# Editing a nanobody against an AraC/XylS-type helix-turn-helix protein

The starting design was a 124-residue nanobody against an HTH araC/xylS-type domain-containing protein from Eubacteriales, or possibly one domain of it. All structures and binding outcomes here were computed, not measured.

Target sequence: MPREKEAYRDNLEALKSFLHGKYKDNRHLMTIKDVCEYLGRSFDYVQKHYNIDKKGISIETFARNLS

Starting nanobody: QVQLVESVGGLVQPGDSLRLSCAASGPDFDNYLFAWFRQVPGKEREFVSHIGRYGVAFYADSVEGRFTISRDSAKRTVYLQMNTLAPEDTAAYYCAAVDAKKPVDDDPSDYDSWGQGTLVTVSS

Residues are numbered sequentially along each chain, not by an antibody scheme.

The nanobody sat over the target's Gly40–Ser42 loop and the helices around it. From CDR2, Tyr54, Val56 and Phe58 covered a largely hydrophobic surface, while Leu33 of CDR1 rested on target Gly40. In CDR3, Pro103 through Asp106 followed the target loop, with hydrogen bonds along it and a salt bridge to its Arg41.

## Trial 1

The nanobody received tyrosine in place of His50, methionine in place of Tyr54 and isoleucine in place of Val56. On the target, His50 had grazed Leu39, Gly40 and Arg41, Tyr54 had lain against Phe18 and Tyr38, and Val56 against Tyr38, Leu39 and Leu66. The variant ranked far worse than the starting design. No reliable pose emerged, and no single edit could be blamed.

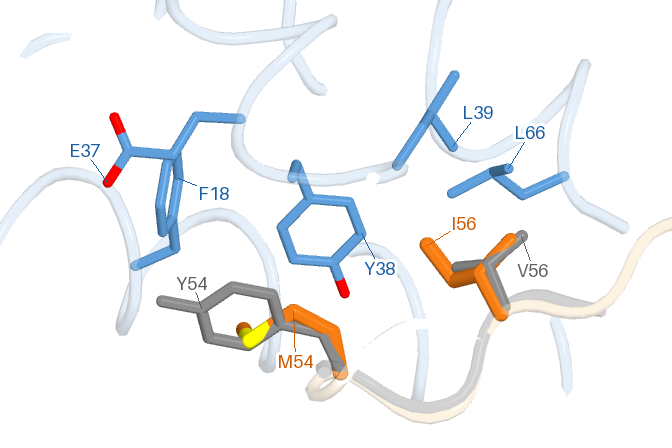
Isoleucine in place of Val56 and methionine in place of Tyr54 (old gray, new orange), overlaid on the earlier pose near target Phe18, Tyr38 and Leu39 (blue). Dashes in these pictures mark polar contacts in a single prediction; the text follows the consensus of the predictions, so the two can differ.

## Trial 2

Isoleucine went in place of Asp105, which had hydrogen-bonded to target Ser42. The result was a large predicted loss, with no dependable placement. A bulky, branched hydrocarbon may fit poorly beside this polar loop.

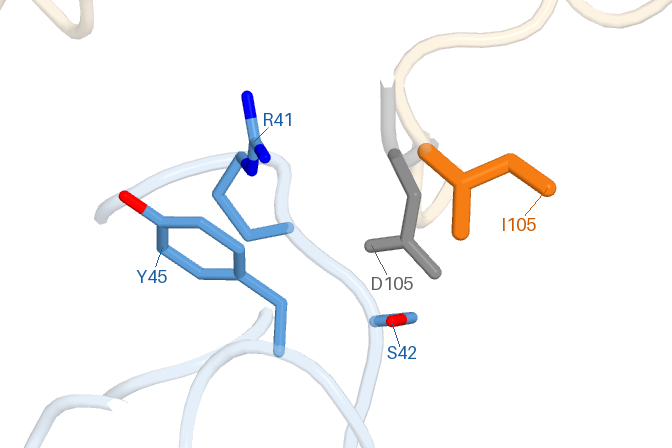
Isoleucine in place of Asp105, near target Arg41, Ser42 and Tyr45.

## Trial 3

CDR3 took isoleucine in place of both Pro103 and Val104, and serine in place of Asp105. The proline had leaned on target Arg41, the valine's backbone had hydrogen-bonded to Gly40 and Arg41, and the aspartate to Ser42. This ranked far below the running best. The pose was uncertain, but two adjacent isoleucines might have reshaped the loop.

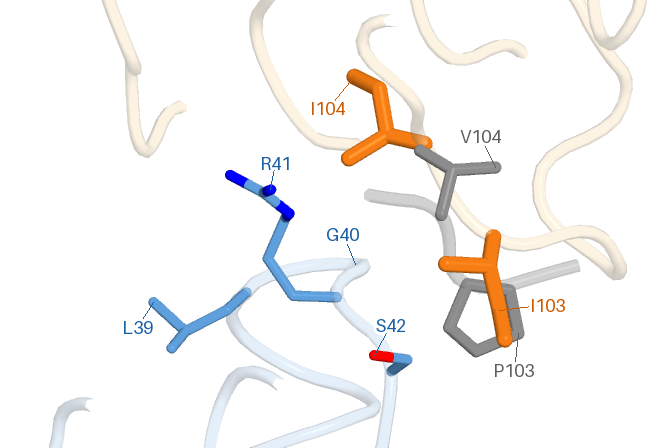
Isoleucine in place of Pro103 and Val104, beside target Leu39 through Ser42.

## Trial 4

The only edit was threonine in place of Tyr54, whose ring had met target Phe18 and Tyr38. A large predicted loss followed, and the nanobody could not be placed reliably. Threonine was probably too short to cover those two aromatic rings.

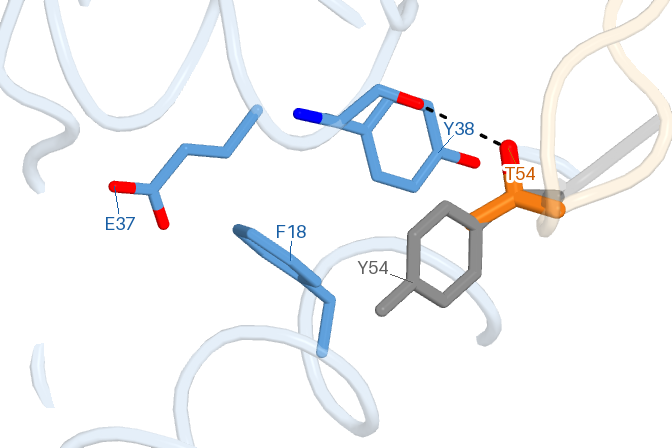
Threonine in place of Tyr54, with target Phe18, Glu37 and Tyr38.

## Trial 5

Threonine in place of Tyr54 came with lysine in place of Pro103 and glutamate in place of Asp105. The tyrosine had touched target Phe18 and Tyr38, the proline Arg41, and the aspartate Ser42. The combination ranked far worse and lacked a trustworthy pose. Since the threonine alone had caused a large loss, little could be learned about the CDR3 edits.

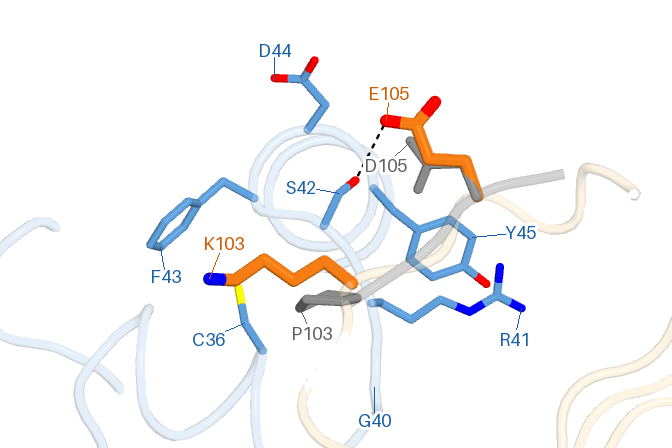
Lysine in place of Pro103 and glutamate in place of Asp105, near target Cys36 and Gly40 through Tyr45.

## Trial 6

Glycine in place of Tyr54 removed the side chain that had rested on target Phe18 and Tyr38. The predicted loss was large, and the binding mode unresolved. Missing ring contact was the likely cause, perhaps along with a looser CDR2 backbone.

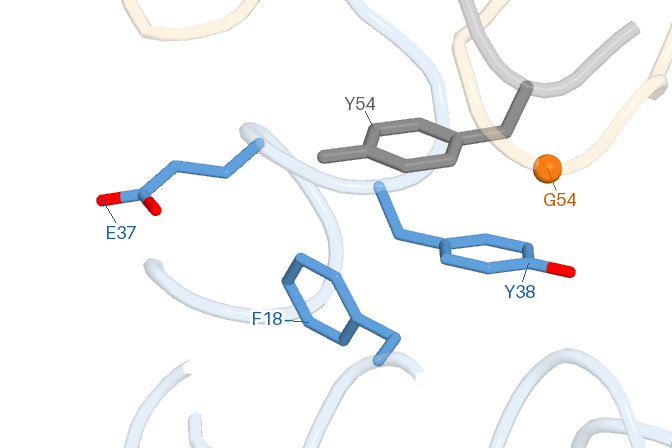
Glycine in place of Tyr54, beside target Phe18, Glu37 and Tyr38.

## Trial 7

Asparagine was put in place of Asp106, the salt-bridge partner of target Arg41. The variant ranked about level with the running best and was not kept. Asn106 hydrogen-bonded to the same arginine, suggesting that a neutral acceptor could serve about as well as a negative charge.

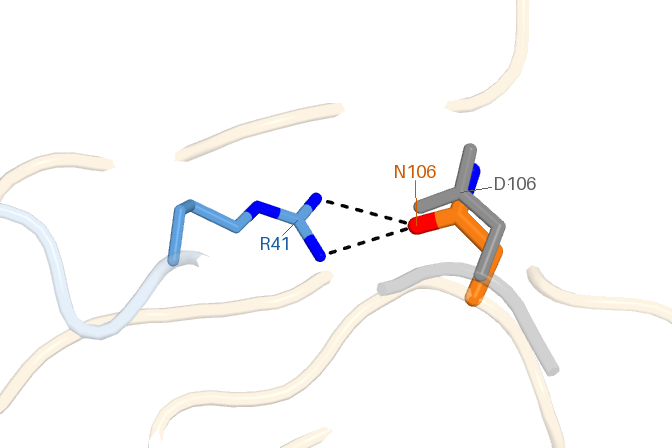
Asparagine in place of Asp106, with target Arg41.

## Trial 8

Phenylalanine in place of Tyr54 took the hydroxyl off the ring that lay against target Phe18 and Tyr38. The ranking was essentially unchanged, and tyrosine stayed. Phe54 kept both contacts, so the ring appeared to matter more than its hydroxyl in this design.

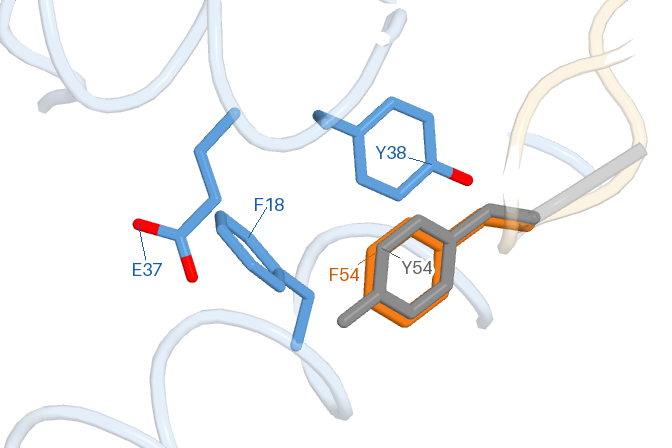
Phenylalanine in place of Tyr54, near target Phe18, Glu37 and Tyr38.

## Trial 9

This trial put valine in place of Gly52, leucine in place of Phe58 and arginine in place of Asp106. The glycine had just reached target Leu39, the phenylalanine had covered Leu39, Arg41 and Tyr45, and the aspartate had paired with Arg41. The design ranked far worse, without a credible pose. Repulsion between arginines, crowding by valine and loss of the ring were all plausible causes.

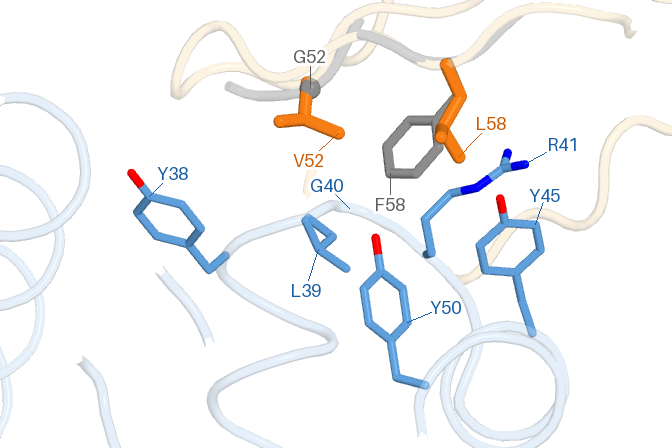
Leucine in place of Phe58 and valine in place of Gly52, overlaid on the earlier pose near target Leu39, Arg41 and Tyr45.

## Trial 10

Tyrosine went in place of both Leu33 and Phe58, and histidine in place of Val104. The leucine had sat on target Gly40 and the phenylalanine on Leu39, Arg41 and Tyr45, while the valine's backbone had bonded to Gly40 and Arg41. Together the edits brought a large predicted loss. All three added bulk, but with no reliable pose, crowding remained a guess.

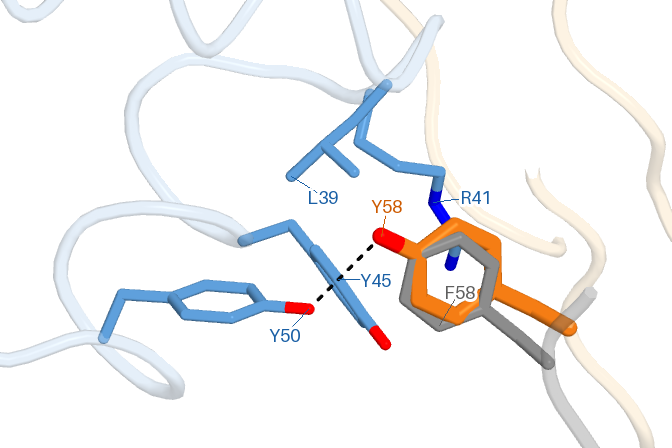
Tyrosine in place of Phe58, with target Leu39, Arg41, Tyr45 and Tyr50.

## Trial 11

Arginine was tried in place of Tyr54, the neighbor of target Phe18 and Tyr38. It ranked far worse and gave no convincing complex. Although target Glu37 lay nearby, a flexible, charged chain was apparently a poor substitute for an aromatic ring.

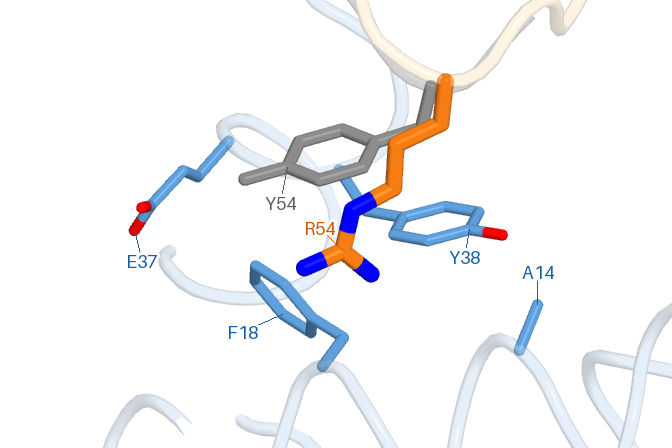
Arginine in place of Tyr54, overlaid on the earlier pose beside target Phe18, Glu37 and Tyr38.

## Trial 12

CDR2 received arginine in place of His50, threonine in place of Gly52 and leucine in place of Phe58. The histidine had brushed target Leu39 through Arg41 and the glycine only Leu39, whereas the phenylalanine had pressed against Leu39, Arg41 and Tyr45. A large predicted loss resulted, leaving the pose in doubt. As in trial 9, a ring was lost and a positive charge added near target Arg41, though neither effect was isolated.

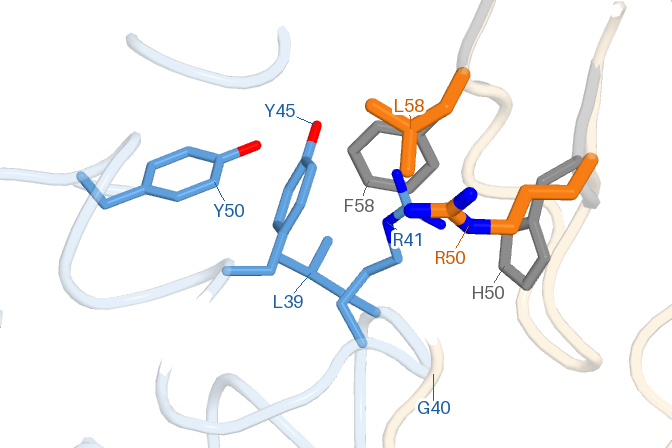
Leucine in place of Phe58 and arginine in place of His50, overlaid on the earlier pose near target Leu39, Arg41 and Tyr45.

## Trial 13

The edits were lysine in place of Leu33, glutamate in place of Tyr54 and glutamine in place of Pro103. The leucine had contacted target Gly40, the tyrosine Phe18 and Tyr38, and the proline Arg41. The variant ranked far below the running best, with no settled placement. Judging from earlier single edits, losing the ring at binder position 54 may have been enough.

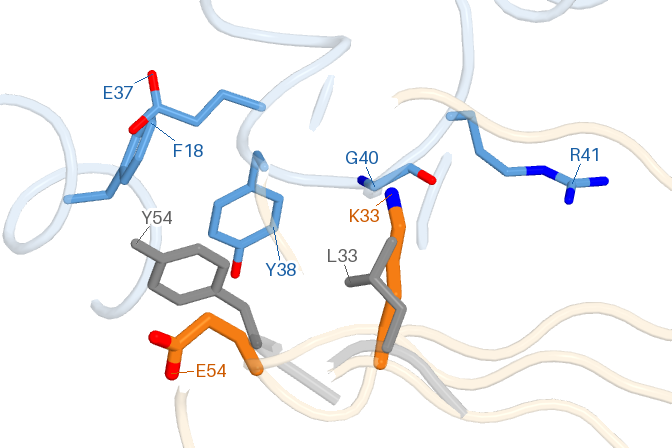
Glutamate in place of Tyr54 and lysine in place of Leu33, overlaid on the earlier pose near target Phe18, Tyr38 and Gly40.

## Trial 14

Asparagine went in place of Leu33, which had rested against target Gly40. This ranked better and became the running best. Asn33 hardly reached Gly40, but binder His50 now lay against target Arg41, and binder Val104 gained a backbone-to-backbone hydrogen bond with target Ser42. The benefit seemed indirect: a smaller, polar side chain may have let its neighbors settle closer to the loop.

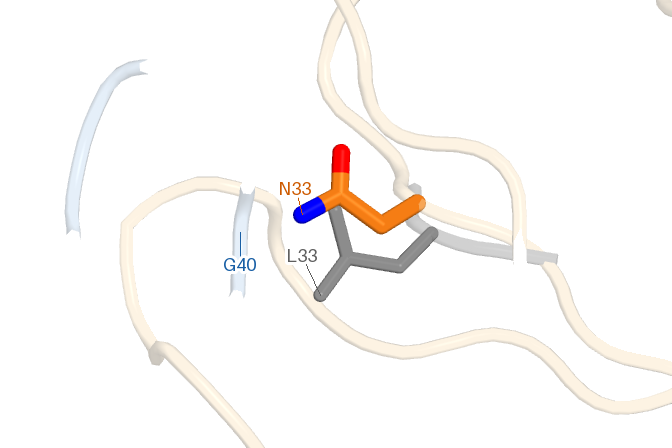
Asparagine in place of Leu33, beside target Gly40.

## Trial 15

The Asn33 design took serine in place of Lys101 and glycine in place of both Pro103 and Asp105. The lysine had made no lasting target contact, the proline by then had touched target Cys36 and Arg41, and the aspartate had hydrogen-bonded to Ser42. The outcome was a predicted gain, and all three edits were carried forward.

Ser101 likewise found no steady partner, and both glycines only skimmed the target loop, but binder His50 gained a hydrogen bond to the backbone of target Gly40. Glycine's small size and freedom to turn may have eased the backbone fit, although the edits were not tested separately.

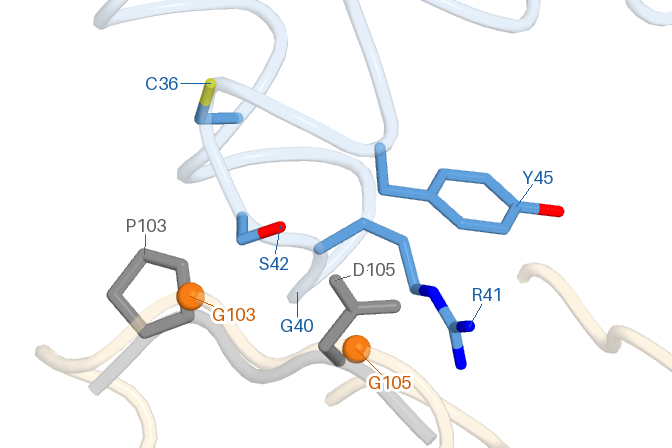
Glycine in place of Pro103 and Asp105, near target Cys36, Gly40, Arg41 and Ser42.

## Trial 16

Serine went in place of Gly52, tyrosine in place of Val56 and threonine in place of Val104. In the running best, Gly52 had grazed target Leu39, and Val56 had met target Tyr38 and Leu39. The backbone of Val104 had bonded to target Gly40, Arg41 and Ser42. The variant ranked better and took over as the running best.

Ser52 hydrogen-bonded to the backbone of target Tyr38 and lay against Leu39. Tyr56 kept the valine's contacts and also reached target Leu66. Thr104 preserved the backbone pairing with target Gly40 and Ser42, while its side chain bonded to Arg41 and the Gly40 backbone. Binder Tyr54 also gained packing and a hydrogen bond with target Glu37. Threonine offers a hydroxyl in roughly valine's shape, which probably suited this spot, but the gain belonged to the set.

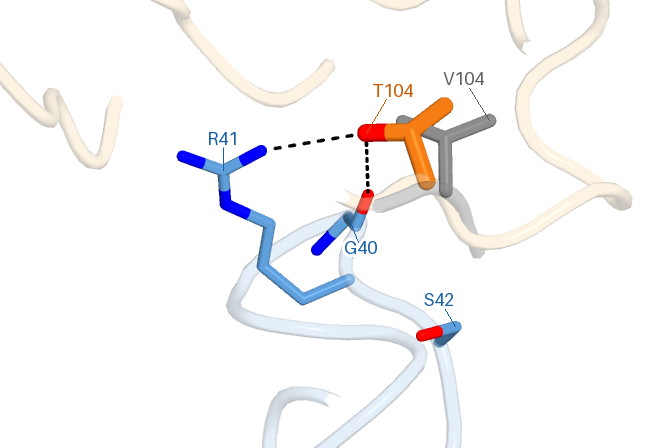
Threonine in place of Val104, with target Gly40, Arg41 and Ser42.

## Trial 17

Leucine was put in place of both Tyr54 and Phe58, and asparagine in place of Gly103. The tyrosine had engaged target Phe18, Glu37 and Tyr38, and the phenylalanine Leu39, Arg41 and Tyr45, while the glycine had brushed Gly40 through Ser42. The predicted loss was large, and the running best stood. No pose was reliable. Leucine may have lacked the flat surface of the rings, though the asparagine could also have contributed.

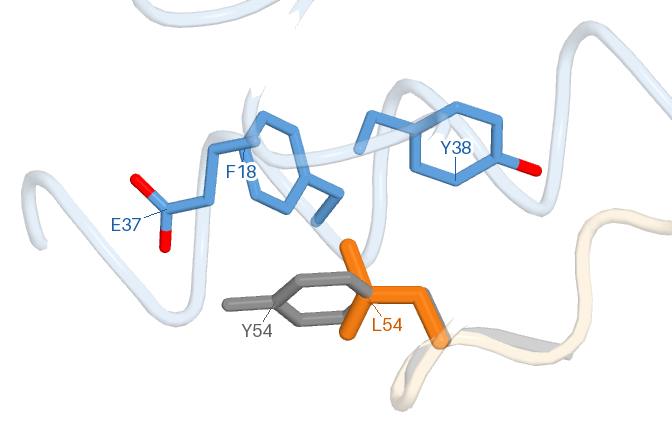
Leucine in place of Tyr54, overlaid on the earlier pose near target Phe18, Glu37 and Tyr38.

## The final design

The design from trial 16 was the best overall and ranked far better than the start, with a confidently predicted interface. It carried Asn33, Ser52, Tyr56, Ser101, Gly103, Thr104 and Gly105.

Final nanobody: QVQLVESVGGLVQPGDSLRLSCAASGPDFDNYNFAWFRQVPGKEREFVSHISRYGYAFYADSVEGRFTISRDSAKRTVYLQMNTLAPEDTAAYYCAAVDASKGTGDDPSDYDSWGQGTLVTVSS

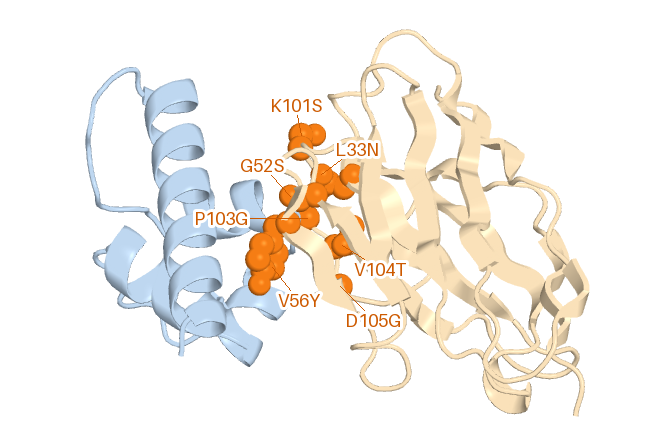
The whole final complex, with the target pale blue, the nanobody pale orange and side chains that differ from the start as orange spheres.

## What the predictions favored

Against the target's helices, the predictions favored aromatic side chains in CDR2. The evidence was clearest at binder position 54, where tyrosine or phenylalanine suited target Phe18 and Tyr38. Binder Tyr56 spanned target Tyr38, Leu39 and Leu66, and binder Phe58 covered target Leu39, Arg41 and Tyr45, though neither position was edited alone.

Along the target backbone from Tyr38 to Ser42, they favored compact hydrogen-bonding partners: binder His50, Ser52 and Thr104. Target Arg41 was met by Thr104, the backbone of Gly105 and an acceptor at binder position 106, where aspartate and asparagine ranked alike when compared. Nearby in the binder, asparagine was preferred to leucine at 33, and glycines at 103 and 105 were part of a favorable set.

The clearest edits to avoid were threonine, glycine or arginine at binder position 54 and isoleucine at 105, each a large predicted loss alone. Replacing Phe58, enlarging residue 104 or adding positive charge near target Arg41 also looked unfavorable, but was seen only alongside other edits.